Engineer: The target is a probable NarL family two-component response regulator from bacteria.

Target sequence: MNNNMEIENNYDLTDREIEVLKLIVAGQSNKAIGKKLFITHHTVKAHLTQIYKKLGVENRTSAAIKAKDDGIIPHQDSKQP

Starting minibinder: NSLLLKRKKYNKAKKKIKKALKKALKKGDSDVMRLYKKNGSKFINDAMIALEFVYTGESSKITSIQLEALTLAERLAQ

In silico complex, binder last:
Amino acid sequence: MNNNMEIENNYDLTDREIEVLKLIVAGQSNKAIGKKLFITHHTVKAHLTQIYKKLGVENRTSAAIKAKDDGIIPHQDSKQP
Amino acid sequence: NSLLLKRKKYNKAKKKIKKALKKALKKGDSDVMRLYKKNGSKFINDAMIALEFVYTGESSKITSIQLEALTLAERLAQ
């Protein structure tokens, strides 16, 4: 039985896309993400568009849910206050 | 109007990014040299195409290669 904690990248996400997705799950705004990555929030949106296509979702909320549900991003930021 | 303002902002960003990429290439910037080796001289054009799609709201048309080029260009232009 496979019970290993491994990074799940079954969607061919690039390292940058995974980095952006982690920040989405953490609840960061596009502007905050852009500041952290030294890119404009417009370019963050472009990365999100690639992420949505690869995950088969249509929006930010669904991307965050899918990332947690499929084990792409650990659920460290649950709905705890 | 807002469309004309977006066009002016696009033209300014285009000049800044293009200049930064060319300057970094002349100086042998390691990240630029890696992208140049991977994509050849067209990586500047790739960044410009991605920038245009960002400003027209057509981000779905941007390829991963184009986006990589734009991302590097924006960092270099800081």
């Amino acid at each position: 039985m496979n019970n290993n904690m491994e990074i799940e990248n079954n969607y061919d996400l690039t390292d940058r896309e995974i980095e952006v997705l982690k920040l989405i799950v953490a609840g960061q705004s596009n502007k905050a993400i852009g500041k952290k990555l030294f890119i404009t929030h417009h370019t963050v949106k472009a990365h999100l568009t690639q992420i949505y296509k690869k995950l088969g979702v249509e929006n930010r909320t669904s991307a965050a849910i899918k990332a947690k549900d499929d084990g792409i991003i650990p659920h460290q930021d649950s709905k705890q206050p | 109007n807002s469309l004309l303002l977006k066009r002016k902002k696009y033209n300014k960003a285009k000049k800044k990014i293009k200049k930064a990429l060319k300057k970094a290439l002349k100086k042998g910037d390691s990240d630029v040299m890696r992208l140049y080796k991977k994509n050849g001289s067209k990586f500047i054009n790739d960044a410009m195409i991605a920038l245009e799609f960002v400003y027209t709201g057509e981000s779905s048309k941007i390829t991963s290669i184009q986006l990589e080029a734009l991302t590097l260009a924006e960092r270099l232009a800081q």

Analyst: The structures and binding effects discussed here may be plausible, but all are computed, not measured.

Engineer: The first variant puts methionine in place of the binder's Gln78. Better, worse or a tie?

Analyst: A predicted tie. This is the binder's last residue, just beyond helix 4. Neither version is placed reliably on the target, so there are no contacts to compare. The starting design remains the parent sequence, on which variants are built.

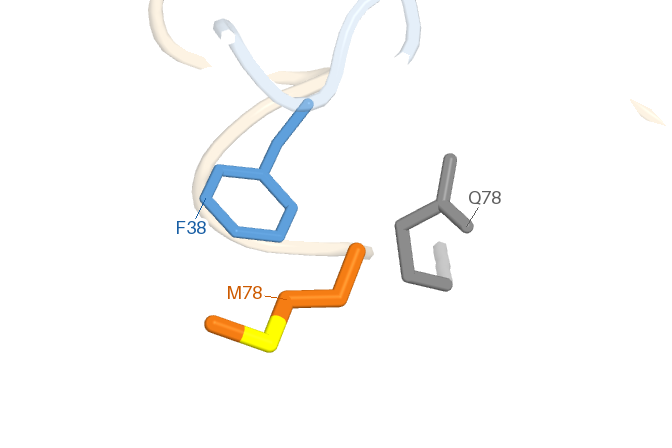
Methionine (orange) in place of Gln78 (gray), with target Phe38 in blue. These views use one predicted model apiece and draw its polar contacts as dashes; some don't hold up in repeat predictions, and the text doesn't count them.

Engineer: Does leucine in place of Arg75 make it bind more tightly than the parent sequence?

Analyst: No, about as tightly, by prediction. Trading a positive charge on helix 4 for a hydrophobic side chain leaves the binding arrangement unresolved, and the substitution is not kept.

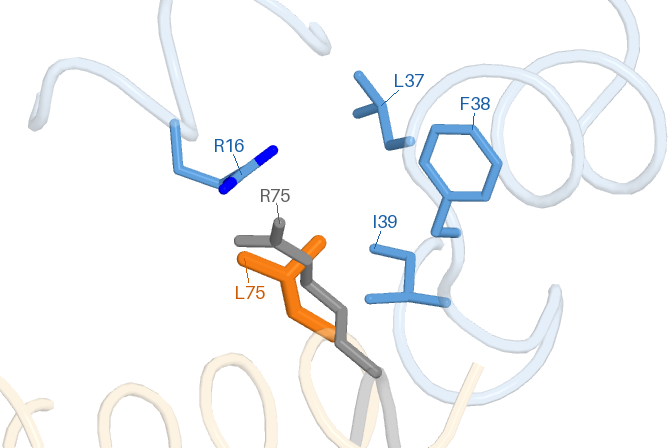
Leucine in place of Arg75, with target Arg16, Leu37, Phe38 and Ile39.

Engineer: Is methionine in place of both Leu67 and Gln78 an improvement or a regression?

Analyst: A predicted regression. Methionine at 78 alone is neutral, which casts suspicion on swapping the branched leucine of helix 4 for a more flexible chain. No dependable contacts are available to confirm that.

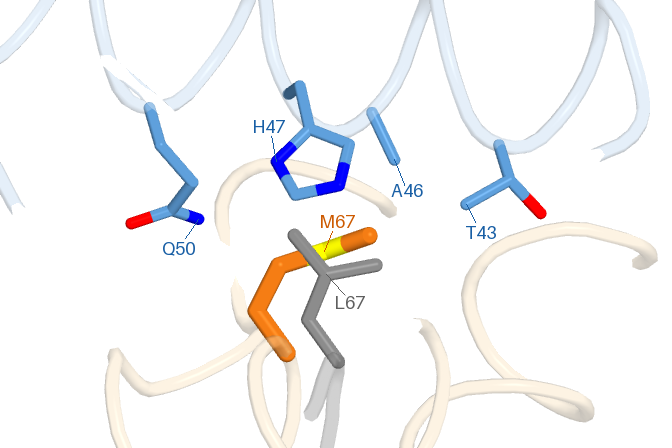
Methionine in place of Leu67, with target Thr43, Ala46, His47 and Gln50.

Engineer: Is glutamine in place of Ser60, with asparagine in place of Glu74, a gain or a loss?

Analyst: Seemingly a loss in modelled binding. A loop residue grows and helix 4 loses a negative charge, but with the docking uncertain, neither substitution can be singled out.

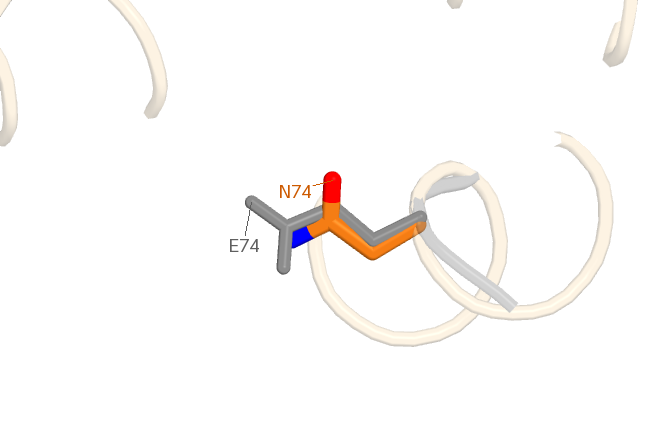
Asparagine in place of Glu74, with the old binder laid onto the new pose and no target residue near enough to draw.

Engineer: How would you tag tyrosine in place of Val54: better, worse or tie?

Analyst: Worse, as computed. A large aromatic ring may suit this spot on helix 3 less well than compact valine, though there is no trustworthy interface to show why.

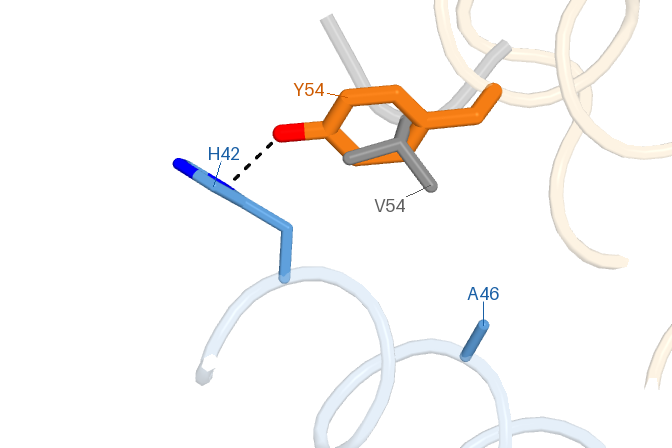
Tyrosine in place of Val54, with target His42 and Ala46.

Engineer: Is binding tighter with tryptophan in place of Val54 and histidine in place of Glu74?

Analyst: No, it is predicted to be weaker. Again position 54 gains bulk and position 74 loses its acid, and either could be responsible. The binder still has no settled position, and the parent sequence stands.

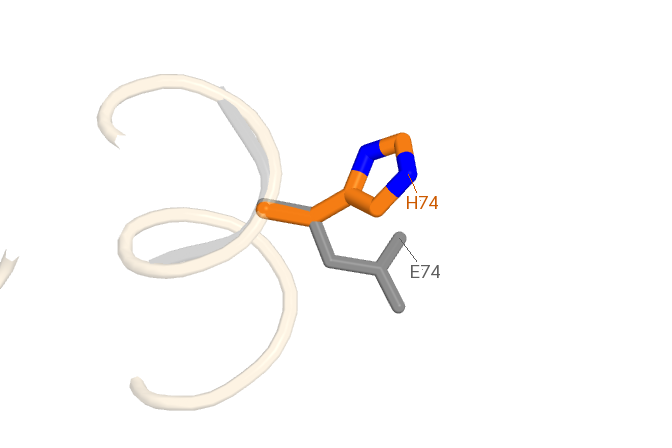
Histidine in place of Glu74, with the old binder laid onto the new pose and no target residue near enough to draw.

Engineer: Take lysine in place of Asn11 and glutamate in place of Ser59. Improvement or regression?

Analyst: A predicted improvement, and this becomes the parent sequence. The binder now has a well-defined place on the target. Its loop residue Glu59 rests against target Lys45, Ala46 and Thr49, while its Lys11, on helix 1, makes no consistent contact. That suggests the longer side chain at 59 helps seat the loop, although neither substitution is tested alone.

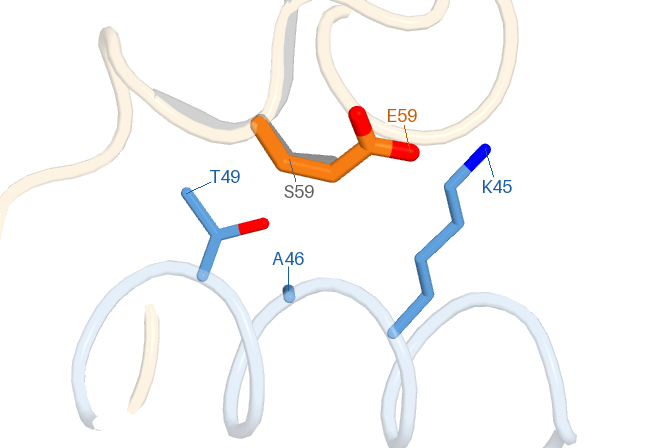
Glutamate in place of Ser59, with target Lys45, Ala46 and Thr49.

Engineer: In your view, is phenylalanine in place of Leu67 a gain or a loss?

Analyst: Seemingly a large loss in predicted binding. In the parent sequence, Leu67 lies against Ala46 and His47 on a target helix. With phenylalanine, the complex is no longer well defined. Both side chains are hydrophobic, so the likely problem is shape: a rigid ring may not fit where leucine does. The earlier setback involving methionine is also consistent with a need for leucine's shape.

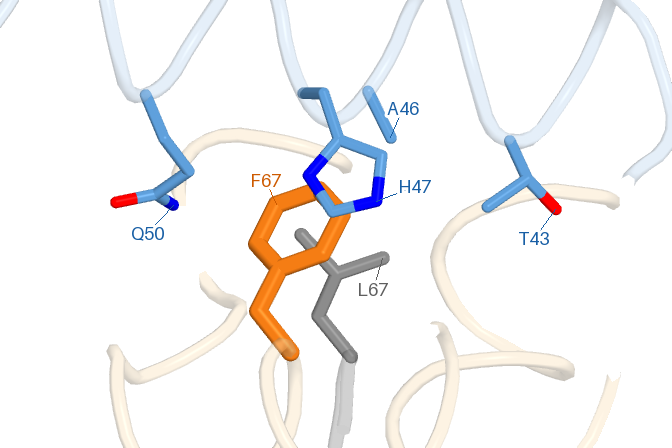
Phenylalanine in place of Leu67, with target Thr43, Ala46, His47 and Gln50.

Engineer: Better, worse or tie for alanine in place of Val54 plus lysine in place of Glu74?

Analyst: Far worse in the predictions, with no reliable docking left. Binder Val54 normally leans on target His42. Binder Glu74 touches target Ile39, Thr40 and Thr43, hydrogen bonding to both threonine side chains and the Thr40 backbone. Lysine cannot accept hydrogen bonds as a carboxylate does, and alanine offers less packing surface, so both may contribute.

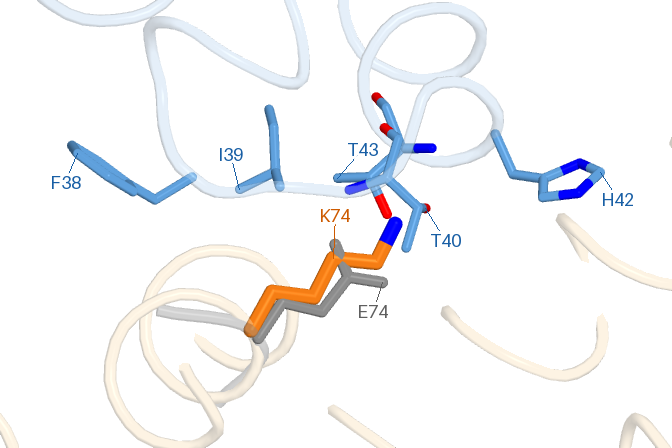
Lysine in place of Glu74, laid onto the earlier design's pose, with target Phe38, Ile39, Thr40, His42 and Thr43.

Engineer: Does the variant with serine in place of Ile17 and glutamate in place of Ser60 bind more tightly?

Analyst: No, expected binding is about the same. Position 17, on helix 1, has no lasting target contact in either form. In the loop, Ser60 uses its backbone to hydrogen bond to target Lys53, whereas Glu60 only grazes target Thr49 and Lys53. That bond therefore looks dispensable. Neither substitution is kept.

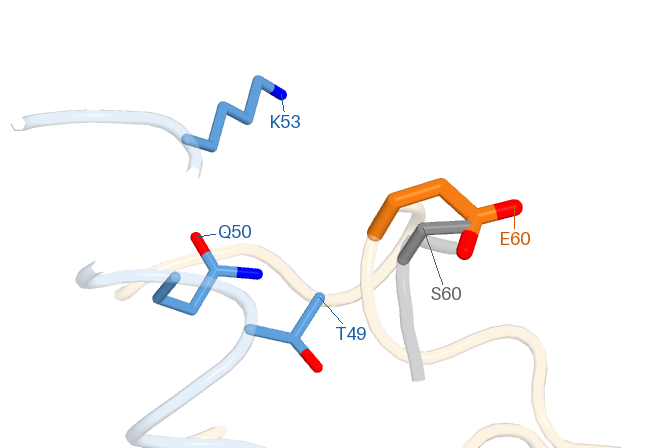
Glutamate in place of Ser60, with target Thr49, Gln50 and Lys53.

Engineer: Is tyrosine in place of Thr71 an improvement or a regression?

Analyst: Neither; it is predicted to perform on par. Thr71, on helix 4, hydrogen bonds to target His47. Tyrosine exchanges that bond for packing against target Arg16, Ile39 and His47. Meanwhile binder Arg75 gains a hydrogen bond to the backbone of target Leu37 and no longer sits close to the positive target Arg16. These changes may offset the lost bond without surpassing it, and the parent sequence keeps threonine.

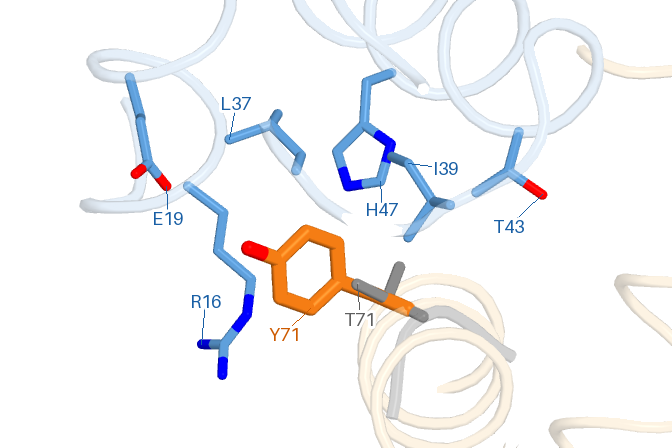
Tyrosine in place of Thr71, with target Arg16, Glu19, Leu37, Ile39, Thr43 and His47.

Engineer: Gain or loss for glycine in place of Leu70 and leucine in place of Gln78?

Analyst: Seemingly a loss, as modelled, and the binder's placement becomes uncertain. Leu70 only brushes target Thr43, but glycine could destabilize helix 4. Gln78 lies against target Phe38 and hydrogen bonds to its backbone, a bond that a leucine side chain cannot make. Either explanation is possible.

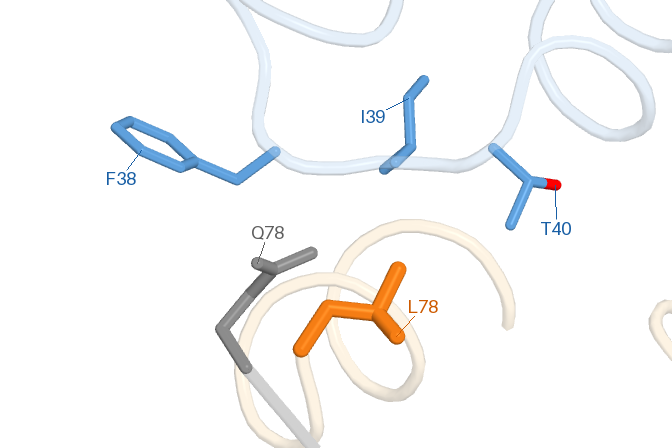
Leucine in place of Gln78, with target Phe38, Ile39 and Thr40.

Engineer: Which tag fits phenylalanine in place of Leu67 with tryptophan in place of Glu74?

Analyst: Worse, by a wide predicted margin. The complex loses definition, so neither the packing of position 67 against target Ala46 and His47 nor the bonds from 74 to target Thr40 and Thr43 can be traced. Phenylalanine alone is already very damaging, so this says little about tryptophan.

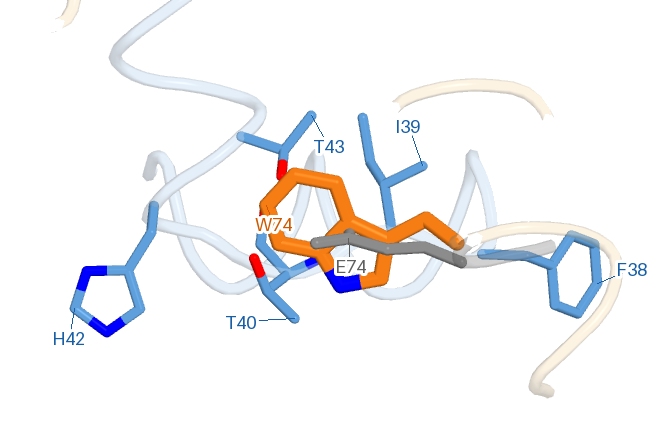
Tryptophan in place of Glu74, laid onto the earlier design's pose, with target Phe38, Ile39, Thr40, His42 and Thr43.

Engineer: Do arginine in place of Glu59 and glutamine in place of Glu74 tighten binding?

Analyst: No, computed binding is far weaker, with no dependable bound arrangement. Arginine brings positive charge to where Glu59 meets target Lys45, which could cause repulsion. Glutamine keeps the length of Glu74, but a neutral amide may accept hydrogen bonds from target Thr40 and Thr43 less well. The two effects cannot be separated.

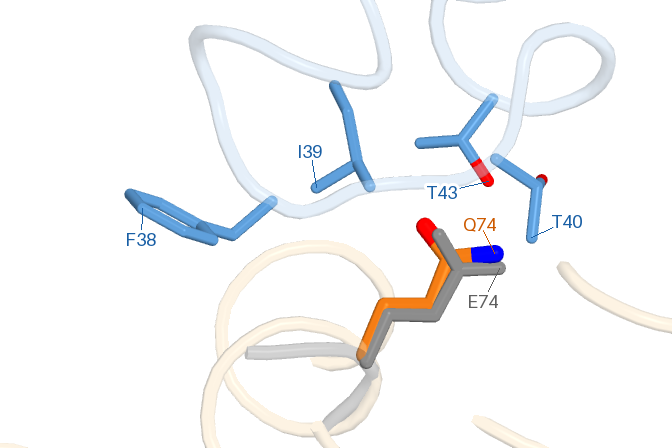
Glutamine in place of Glu74, laid onto the earlier design's pose, with target Phe38, Ile39, Thr40 and Thr43.

Engineer: Is leucine in place of both Ser64 and Thr71 an improvement or a regression?

Analyst: A large predicted regression, and the docking becomes unreliable. Both sit on helix 4, where Ser64 just reaches target Gln50 and Thr71 bonds to target His47. Tyrosine gives up that same bond without a net penalty, so its loss is an incomplete explanation. Leucine may lack the ring's compensating packing at 71, or crowd the interface at 64.

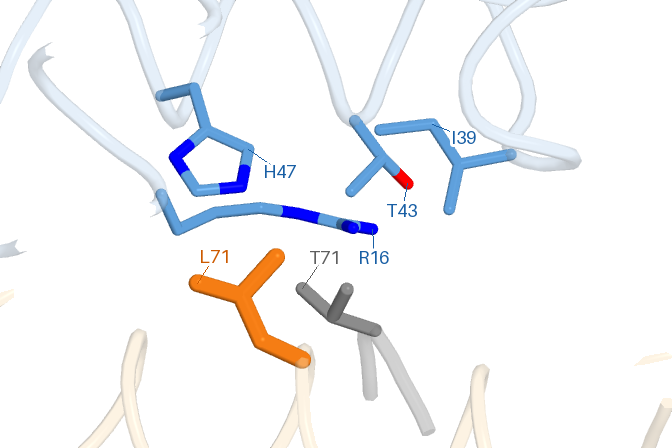
Leucine in place of Thr71, with target Arg16, Ile39, Thr43 and His47.

Engineer: Would you call threonine in place of Glu59, with isoleucine in place of Arg75, a gain or a loss?

Analyst: Seemingly a large gain in predicted binding, and both enter the parent sequence. Thr59 gives up contact with target Lys45, stays against target Ala46 and Thr49, and adds a hydrogen bond to Thr49. Ile75 preserves the packing against target Phe38 while removing a positive charge beside target Arg16.

A new bond and less repulsion could both help, but neither is isolated. Leucine also removes that charge and only ties in the starting design, perhaps because that binder has no settled interface to benefit.

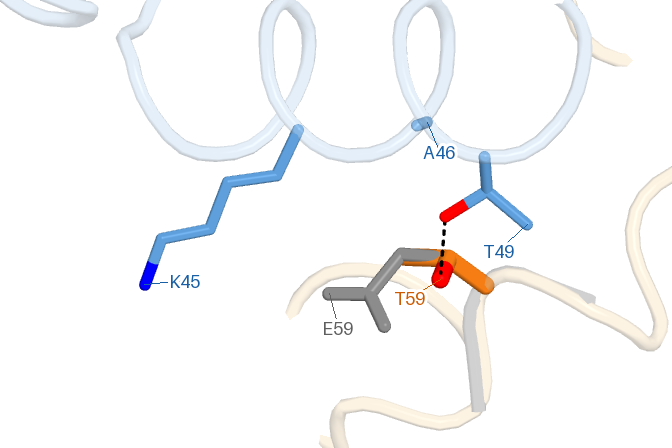
Threonine in place of Glu59, with target Lys45, Ala46 and Thr49.

Engineer: Aspartate in place of Thr71: better, worse or tie?

Analyst: Better, by prediction, and it joins the parent sequence. Thr71 now touches target Arg16 as well as hydrogen bonding to target His47. Aspartate keeps the His47 bond and forms a salt bridge with Arg16. The likely advantage is that it adds a charge pair without sacrificing the existing bond, whereas tyrosine trades one interaction for another.

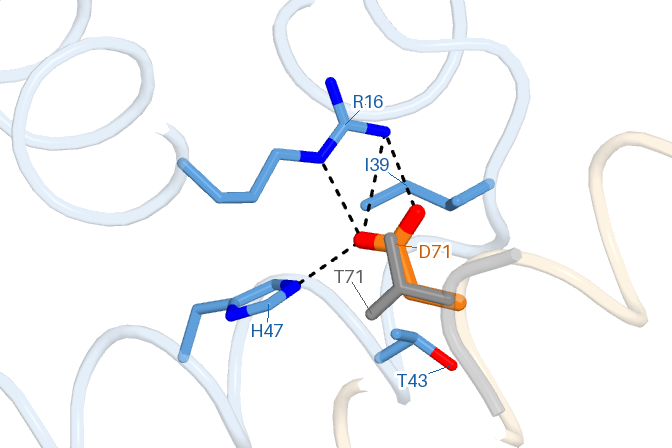
Aspartate in place of Thr71, with target Arg16, Ile39, Thr43 and His47.

Engineer: Does aspartate in place of Glu74 give tighter binding than the parent sequence?

Analyst: No, it is modelled as about equally tight. The shorter acid still lies against target Ile39 and Thr40 and retains the hydrogen bonds to target Thr40 and Thr43. Nearby, binder Leu70 gains packing against target Thr43, and the backbone of target Phe38 bonds to the backbone of binder Ile75 instead of to binder Gln78. The carboxylate appears to matter more than its reach. Glu74 stays.

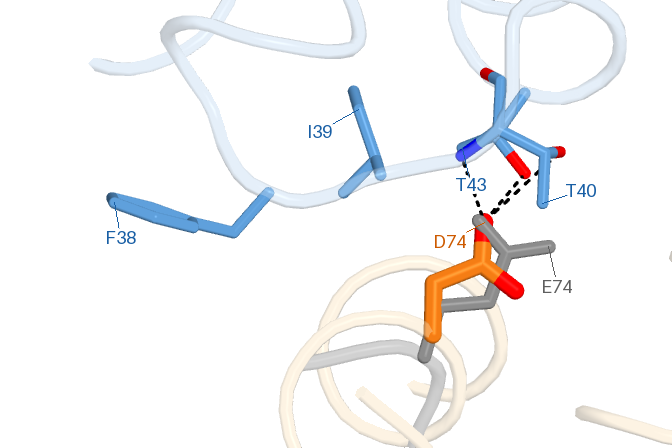
Aspartate in place of Glu74, with target Phe38, Ile39, Thr40 and Thr43.

Engineer: Which design is best overall?

Analyst: The one with lysine in place of Asn11, threonine in place of Ser59, aspartate in place of Thr71 and isoleucine in place of Arg75. It is predicted to bind far better than the start, with a confidently modelled interface.

Final sequence: NSLLLKRKKYKKAKKKIKKALKKALKKGDSDVMRLYKKNGSKFINDAMIALEFVYTGETSKITSIQLEALDLAEILAQ

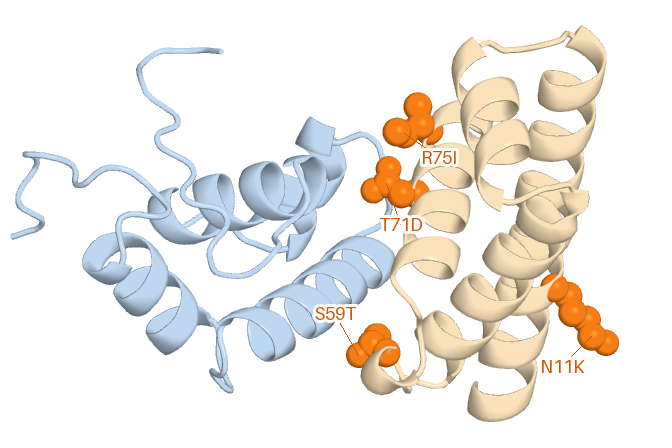
The whole final complex, with the target pale blue, the binder pale orange and side chains that differ from the start as orange spheres.

Engineer: What does this target want from a binder?

Analyst: The predictions favor two acids on helix 4. Aspartate at 71 pairs with target Arg16 and hydrogen bonds to target His47, while glutamate or aspartate at 74 bonds to target Thr40 and Thr43.

Around them, they favor moderately sized aliphatic side chains: binder Leu67 against target Ala46 and His47, Ile75 against target Phe38, and Val54 against target His42. The binder's loops supply further hydrogen bonds, from Thr59 to target Thr49, from the Ile62 backbone to target Gln50, and from Gln78 to the backbone of target Phe38.

The clearest things to avoid are phenylalanine at 67 and tyrosine at 54. The predictions also lean against removing the acid at 74 or placing positive charges beside target Arg16 or Lys45, though that evidence comes from paired substitutions.